The starting design is an 83-residue minibinder that lays two helices against a PaaI family thioesterase from Eggerthellales.

Target sequence: MSGVYTTDNSWMEEVDFSDEEQRCKALDARDAESFNGMLGIRFAEQSPDRTVAELDIHPRLFQPFGFLHGGVTLALVEAAASRAVDMRADYEKERPFGVHIEIDHKKPGRQGVLRAIATFDHQEKNKQIWNIEVRDEDDDIVSDGIFVTKIVSLERLAQKQAEREGNK

Starting binder: SDEARARQARQKQTLLDLFERMIRDHYGLMGRLAEAGDYDGMIRAQQAYDQEVRVFVAHYNAIMAGDNEAADRLLAELLRLMS

This is the structural model for those sequences.
């Protein structure tokens, strides 16, 4: 499982959604052999309003640079944002699509634990707006921004496919 | 060895740069398609991104296994998918 947003949600059928700790452990287990697992990304929280993904900034992981690379920060943000929508989506009727990510980097991550926090802000029609913060273990902001999801019904997606295939 | 470690460090740097580009290109495209109301395009773009991620993970695994021939092939394939 990658830290990027996808339409594959089969992992959700195996998770007890009433238990946050079990959900987070299930996400970590599915990520263990993925890019997220390579970076050491783990999930600390997942609820309808808030998802937190974490990683340890380990010098060995990013030598010889001495800094956490901006791409790793973005990977952490996408991991959090991709899983943030799962608690609010009705996957039997709809699909969320990530349609915008905007991150402003304030300072480099240097050491300790980084946390990417995706917090539900509001919904405008079929678009969900998520606030994004990345904080270090001193609770200083490393990066912030937004993630936007567009919710499309499965009926609409199936209708558009049928129209493309000649309205069988 | 020092040479093997240096090569792997360069491979990791390339991997991180590619990942950042993959994410930004995907969400840029998705935003444009969403604004145009092109839902078929969004489905195709999501599928293409999923394929890029799968090849990206395979590329990472080849790097970690020290299989430089596979890593080079998978990098070339990834770049083709991203073009």
């Amino acid at each position: 499982m990658s830290g990027v947003y996808t339409t594959d949600n089969s992992w959700m059928e195996e998770v007890d959604f009433s238990d946050e700790e079990q959900r987070c452990k299930a996400l970590d287990a599915r990520d263990a052999e993925s890019f997220n697992g390579m970076l050491g990304i783990r999930f600390a929280e997942q609820s309808p309003d808030r998802t937190v993904a974490e990683l340890d900034i380990h010098p060995r992981l990013f030598q010889p640079f001495g800094f956490l690379h901006g791409g790793v920060t973005l990977a952490l943000v996408e991991a959090a944002a991709s899983r943030a929508v799962d608690m609010r989506a009705d996957y039997e009727k709809e699909r969320p699509f990530g349609v915008h990510i905007e991150i402003d980097h304030k300072k480099p991550g240097r050491q300790g634990v980084l946390r990417a926090i995706a917090t539900f802000d509001h919904q405008e029609k079929n678009k969900q707006i998520w606030n994004i913060e990345v904080r270090d273990e001193d609770d200083d902001i490393v990066s912030d921004g937004i993630f936007v999801t567009k919710i499309v019904s499965l009926e609409r997606l199936a209708q558009k496919q049928a129209e493309r295939e000649g309205n069988k | 060895s020092d040479e093997a470690r240096a090569r792997q460090a360069r491979q990791k740097q390339t991997l991180l740069d590619l990942f950042e580009r993959m994410i930004r290109d995907h969400y840029g495209l998705m935003g444009r398609l969403a604004e145009a109301g092109d839902y078929d395009g969004m489905i195709r773009a999501q599928q293409a991104y999923d394929q890029e991620v799968r090849v990206f993970v395979a590329h990472y695994n080849a790097i970690m296994a020290g299989d430089n021939e596979a890593a080079d092939r998978l990098l070339a394939e990834l770049l083709r998918l991203m073009s």

The binder's first helix runs from target His69, past Phe35 and the helix bearing Glu78, to the strand carrying Val99. Its second helix returns from the target helix containing Lys160 toward target Met38. All structures and binding effects here are computed predictions, not measurements. Each step makes one substitution in the incumbent, the best design so far, and only improvements are carried forward.

## Step 1: position 49

Upon changing tyrosine 49 to phenylalanine, the complex is predicted to form about as readily. Tyr49, on the binder's second helix, hydrogen-bonds to target Glu78. Phenylalanine lacks the hydroxyl and makes no lasting contact, so that bond seems dispensable.

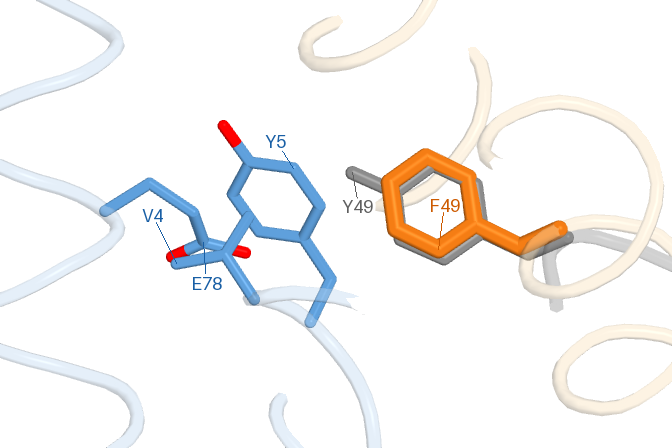
Tyrosine 49 (gray) to phenylalanine (orange), with target Val4, Tyr5 and Glu78 in blue. The close-ups each come from a single predicted structure, whose polar contacts are dashed; the description keeps to bonds found in a majority of the models.

## Step 2: position 40

For the aspartate 40 to glutamate variant, predicted binding strength persists. The longer acid, early in the second helix, leaves target Lys160 for a salt bridge with Arg164. Binder Gln46 meanwhile loses its hydrogen bond to the backbone of target Tyr5, perhaps offsetting any gain.

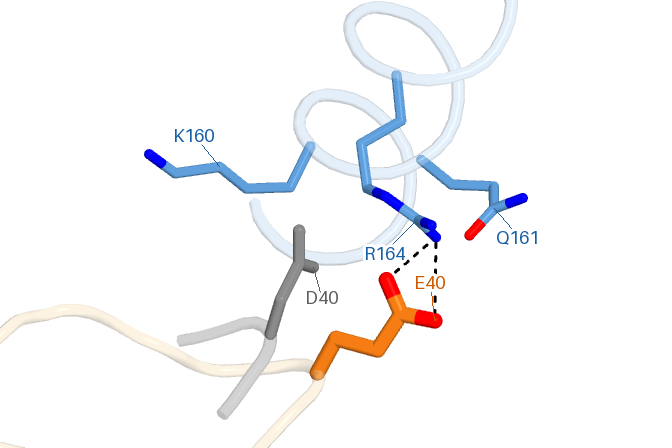
Aspartate 40 to glutamate, with target Lys160, Gln161 and Arg164.

## Step 3: position 40

The aspartate 40 to tryptophan variant is expected to engage the target about as strongly as the incumbent. Where aspartate meets only target Lys160, the indole also covers Leu157, Gln161 and Arg164 and hydrogen-bonds to the Leu157 backbone. Extra contact with this helix apparently buys little.

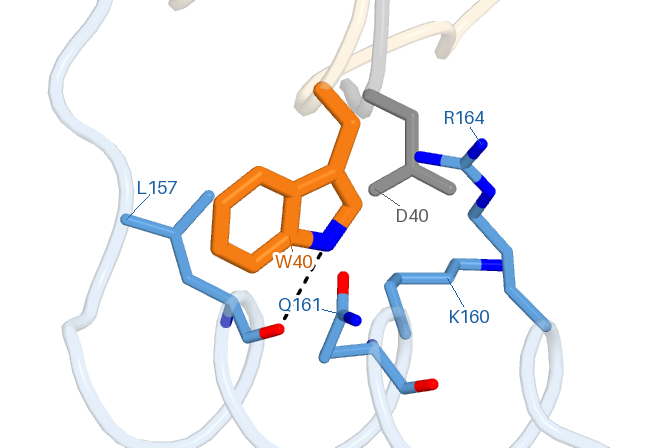
Aspartate 40 to tryptophan, with target Leu157, Lys160, Gln161 and Arg164.

## Step 4: position 17

Aspartate 17 to threonine appears to have no effect on modelled binding. This first-helix residue gives up its hydrogen bond to target His69 and now only grazes it, and binder Gln13 loses its own bond to that histidine. Neither bond seems essential.

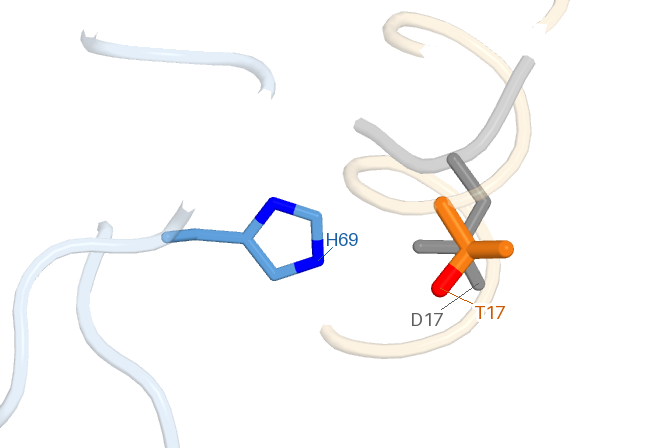
Aspartate 17 to threonine, with target His69.

## Step 5: position 12

The computed outcome of lysine 12 to isoleucine is a more stable complex, and this variant becomes the incumbent. The lysine, on the first helix, has no persistent partner, and isoleucine merely brushes target Arg60. Elsewhere, binder Tyr49 settles against target Glu78, while contacts with target Tyr5, Lys150 and Leu157 are lost. These shifts do not explain the gain, though removing a positive charge near Arg60 may help.

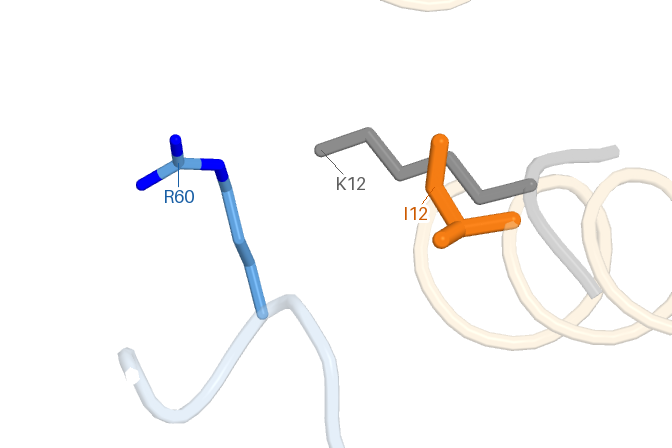
Lysine 12 to isoleucine, with target Arg60.

## Step 6: position 39

Tyrosine 39 to proline, within the binding region, has a neutral influence on predicted binding. The tyrosine lies against target Val152, Arg156, Leu157 and Lys160, and proline keeps only Leu157 and Lys160. Proline is probably tolerated because it sits near the start of the second helix, where a backbone NH is not needed.

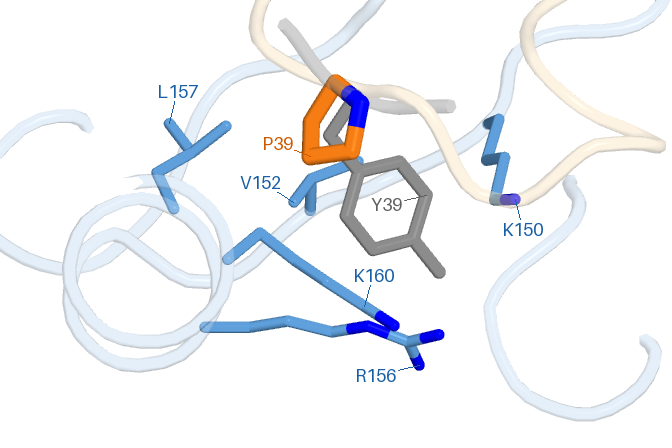
Tyrosine 39 to proline, with target Val152, Arg156, Leu157 and Lys160.

## Step 7: position 40

Upon changing aspartate 40 to threonine, the modelled complex forms about as readily. In the present incumbent, the aspartate makes a salt bridge with target Arg164. Threonine still touches the arginine but cannot pair with its charge, which suggests the bridge contributes little.

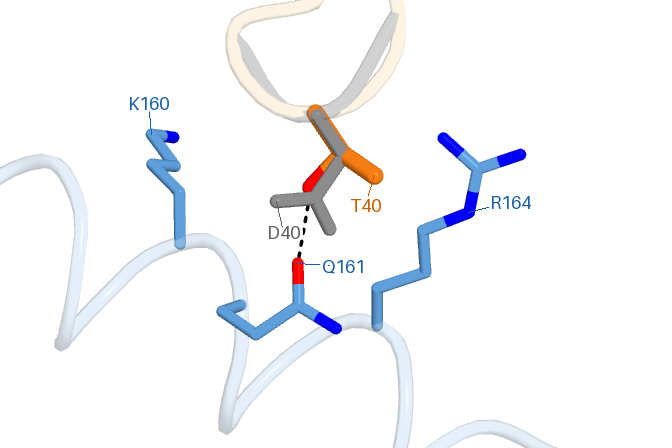
Aspartate 40 to threonine, with target Lys160, Gln161 and Arg164.

## Step 8: position 35

For the glutamate 35 to aspartate variant, computed binding strength holds steady. Glutamate, late in the first helix, scarcely meets target Lys127, whereas aspartate forms a salt bridge with it. Binder Arg44 also comes close to target Arg164, a potentially repulsive pairing.

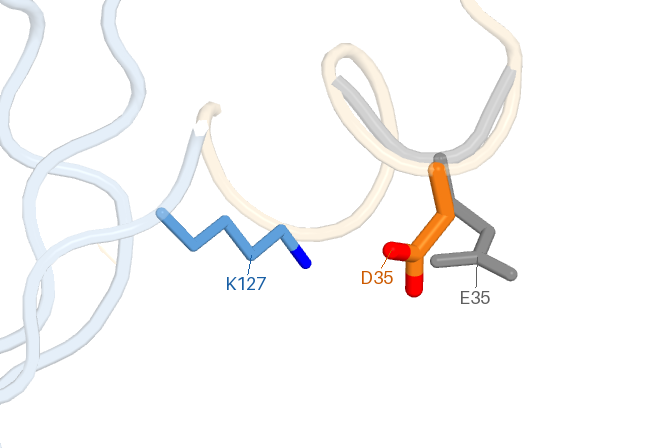
Glutamate 35 to aspartate, with target Lys127.

## Step 9: position 27

The tyrosine 27 to lysine variant is predicted to engage the target less strongly than the incumbent. Tyr27, on the binder's first helix, hydrogen-bonds to target Glu78 and nestles against Gly98, Val99, His100, Ile101 and Phe147. Lysine makes a salt bridge with Glu78 but loses Val99 and His100. Binder Tyr49 also lets go of Glu78, and binder Ala34 loses its backbone hydrogen bond to target Lys150. A flexible, charged chain seems a poor replacement for a ring that fills this largely nonpolar site, even with a complementary charge at hand. The tyrosine stays.

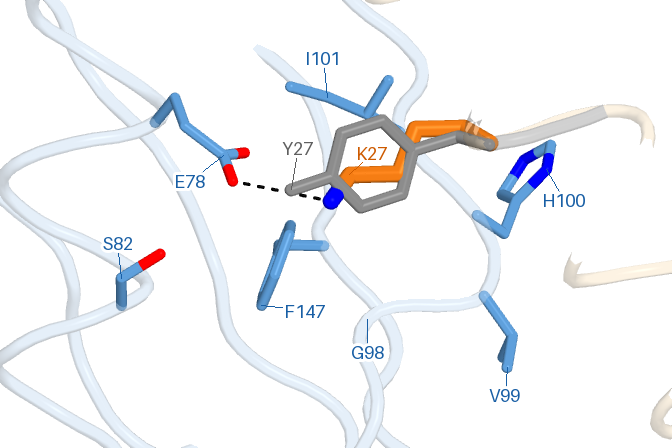
Tyrosine 27 to lysine, with target Glu78, Gly98, Val99, His100, Ile101 and Phe147.

## Step 10: position 20

Glutamate 20 to glycine appears to leave predicted binding unaffected. The glutamate, midway along the first helix, rests on target Leu74, and with glycine that contact nearly vanishes. The side chain therefore seems to add little.

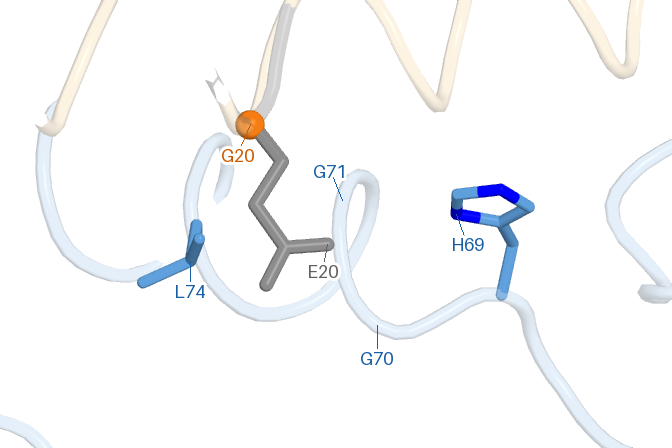
Glutamate 20 to glycine, with target His69, Gly70, Gly71 and Leu74.

## Step 11: position 56

The predicted outcome of phenylalanine 56 to alanine is a stabilized complex, and the substitution joins Ile12 in the incumbent. The ring, on the second helix, leans on target Phe35, which alanine hardly reaches. Contacts along the binder's first helix also shift: Glu20 moves from target Leu74 to Gly71, Ile23 moves from target Glu78 to Ala75, and Arg24 picks up Leu74. Possibly the bulky ring keeps the neighboring helix from seating comfortably.

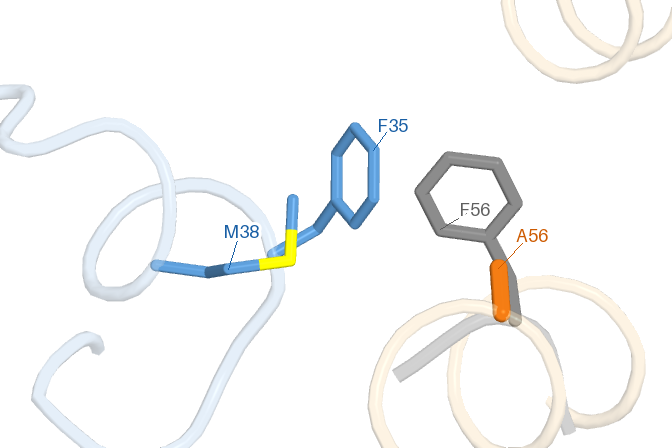
Phenylalanine 56 to alanine, with target Phe35 and Met38.

## Step 12: position 39

Within the interface, tyrosine 39 to aspartate is neutral for computed binding. Aspartate gives up the tyrosine's packing and hydrogen bond with target Arg156 but forms salt bridges with Lys150 and Lys160, while binder Asp40 stops resting on target Arg164. An acid suits this basic patch, but apparently no better than the ring does.

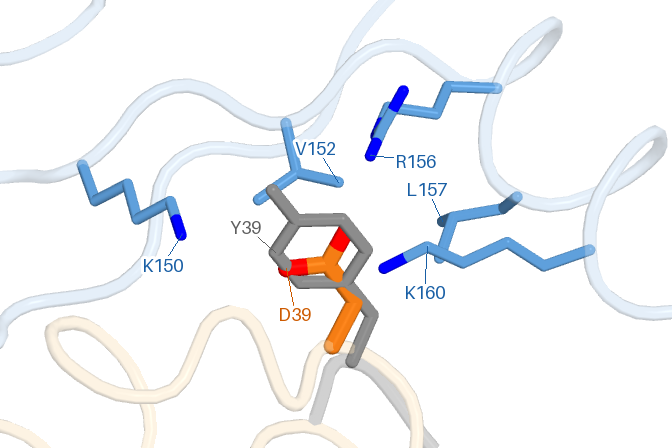
Tyrosine 39 to aspartate, with target Lys150, Val152, Arg156, Leu157 and Lys160.

## Step 13: position 19

The phenylalanine 19 to methionine variant is expected to engage the target more strongly than the incumbent, and replaces it. Phenylalanine, on the first helix, touches target Phe35 and Ala75. Methionine keeps both and also reaches target Leu39, Gly71 and Val72. Around it, binder Met22 and Ile23 close onto Phe35 and binder Leu15 meets target Met38, although binder Val57 leaves Phe35. The flexible, unbranched chain probably follows this hydrophobic surface better than a rigid ring and lets its neighbors approach.

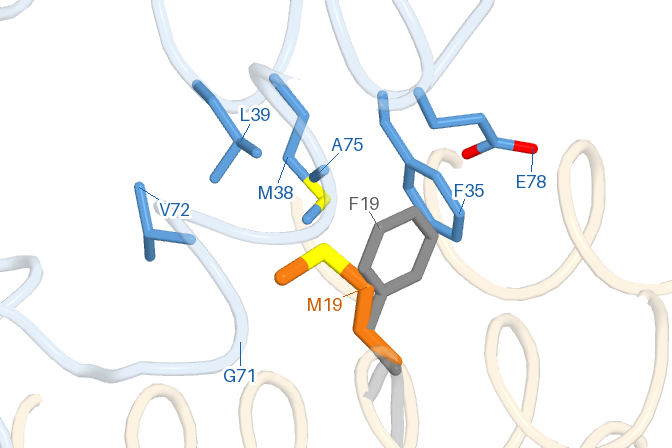
Phenylalanine 19 to methionine, with target Phe35, Met38, Leu39, Gly71, Val72 and Ala75.

## Step 14: position 35

For glutamate 35 to aspartate, now made in the newer incumbent, predicted binding strength stays about the same. A glancing contact with target Lys127 again becomes a salt bridge. Competition from water may explain why this pair brings no benefit in either background.

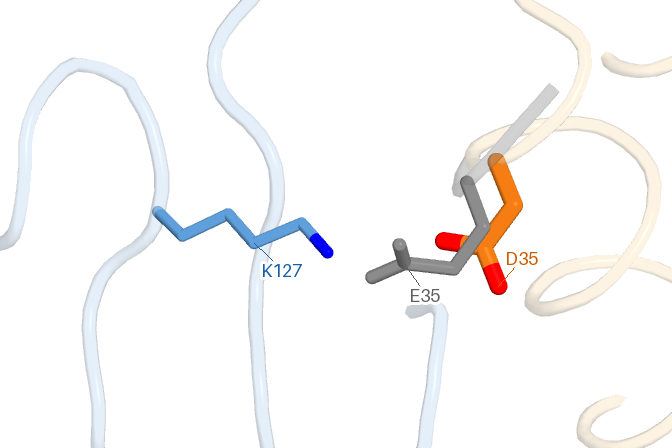
Glutamate 35 to aspartate, with target Lys127.

## Step 15: position 43

The isoleucine 43 to leucine variant engages the target about as strongly as the incumbent in the model. Isoleucine, on the second helix, touches target Tyr5 and Phe97. Leucine retains only Phe97, and binder Tyr39 slips off target Lys160. Either aliphatic shape seems adequate here.

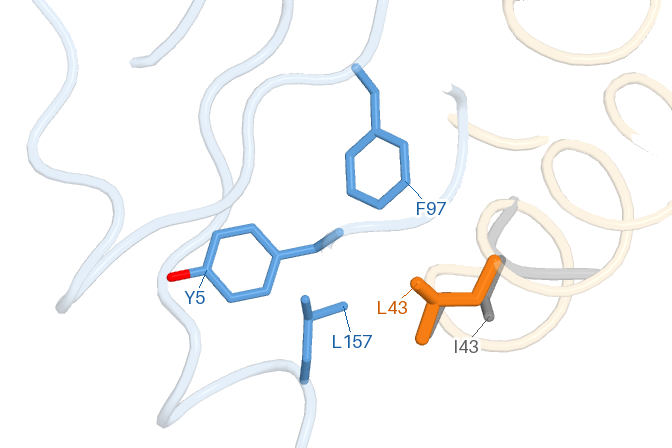
Isoleucine 43 to leucine, with target Tyr5, Phe97 and Leu157.

## Step 16: position 34

Alanine 34 to methionine appears to make no difference to predicted binding. This residue, late in the first helix, stays on target Val99 and now extends along Lys127 and Lys150, but its backbone hydrogen bond to Lys150 disappears. The gain and the loss may cancel.

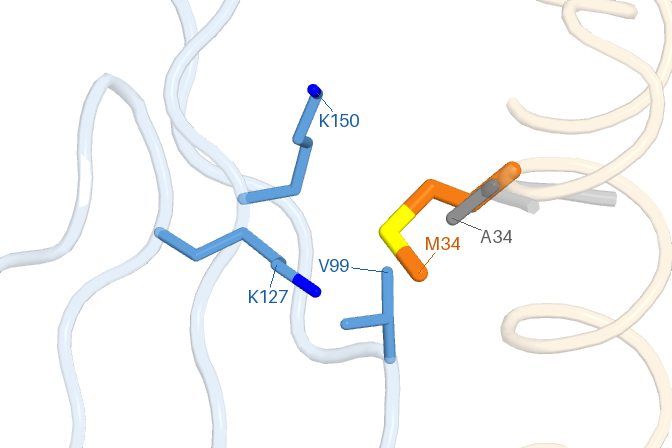
Alanine 34 to methionine, with target Val99, Lys127 and Lys150.

## Step 17: position 42

The computed outcome of methionine 42 to tryptophan is a complex of much the same stability. From the second helix, methionine reaches target Phe97, and the indole adds Val99, Lys150 and Val152. The backbone bond from binder Ala34 to Lys150 is lost, perhaps as the price of that bulk, and the incumbent stands.

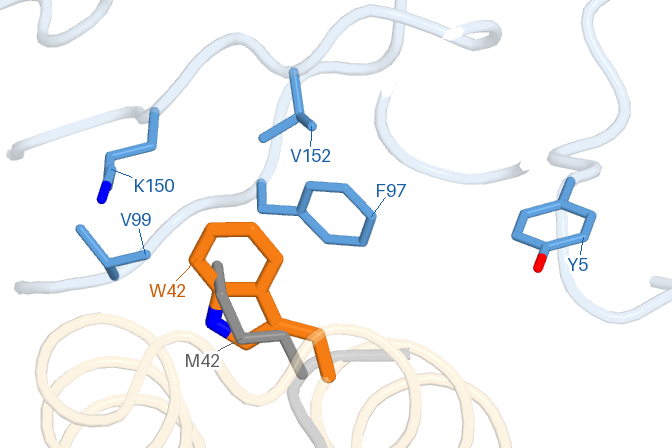
Methionine 42 to tryptophan, with target Phe97, Val99, Lys150 and Val152.

## What the predictions favor

The best design combines lysine 12 to isoleucine, phenylalanine 56 to alanine and phenylalanine 19 to methionine. It ranks far above the start in predicted binding, and its interface is modelled with confidence.

Final binder: SDEARARQARQIQTLLDLMERMIRDHYGLMGRLAEAGDYDGMIRAQQAYDQEVRVAVAHYNAIMAGDNEAADRLLAELLRLMS

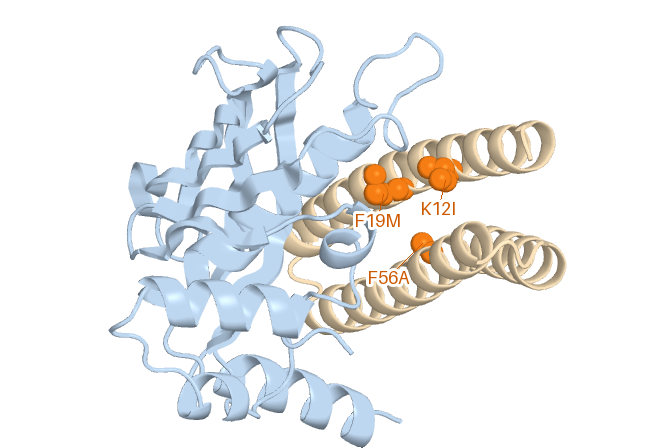
The whole final complex, with the target pale blue, the binder pale orange and the side chains that differ from the start as orange spheres.

The predictions favor an interface carried chiefly by the binder's first helix. At position 27 they prefer tyrosine, bonded to target Glu78 with its ring against the Val99 strand, whose backbone also hydrogen-bonds to binder Gly31. At position 19 they prefer flexible, hydrophobic methionine, supported by binder Met22 and Ile23 around target Phe35. They also favor a small residue at binder position 56 and, for less clear reasons, isoleucine over lysine at 12.

Binder positions 39 and 40 accept very different side chains, while new salt bridges from 35, 39 or 40 and added bulk at 34, 40 or 42 bring no predicted advantage. The choices to avoid are lysine in place of the ring at 27, and phenylalanine at 19 or 56, where it may crowd the fit around target Phe35.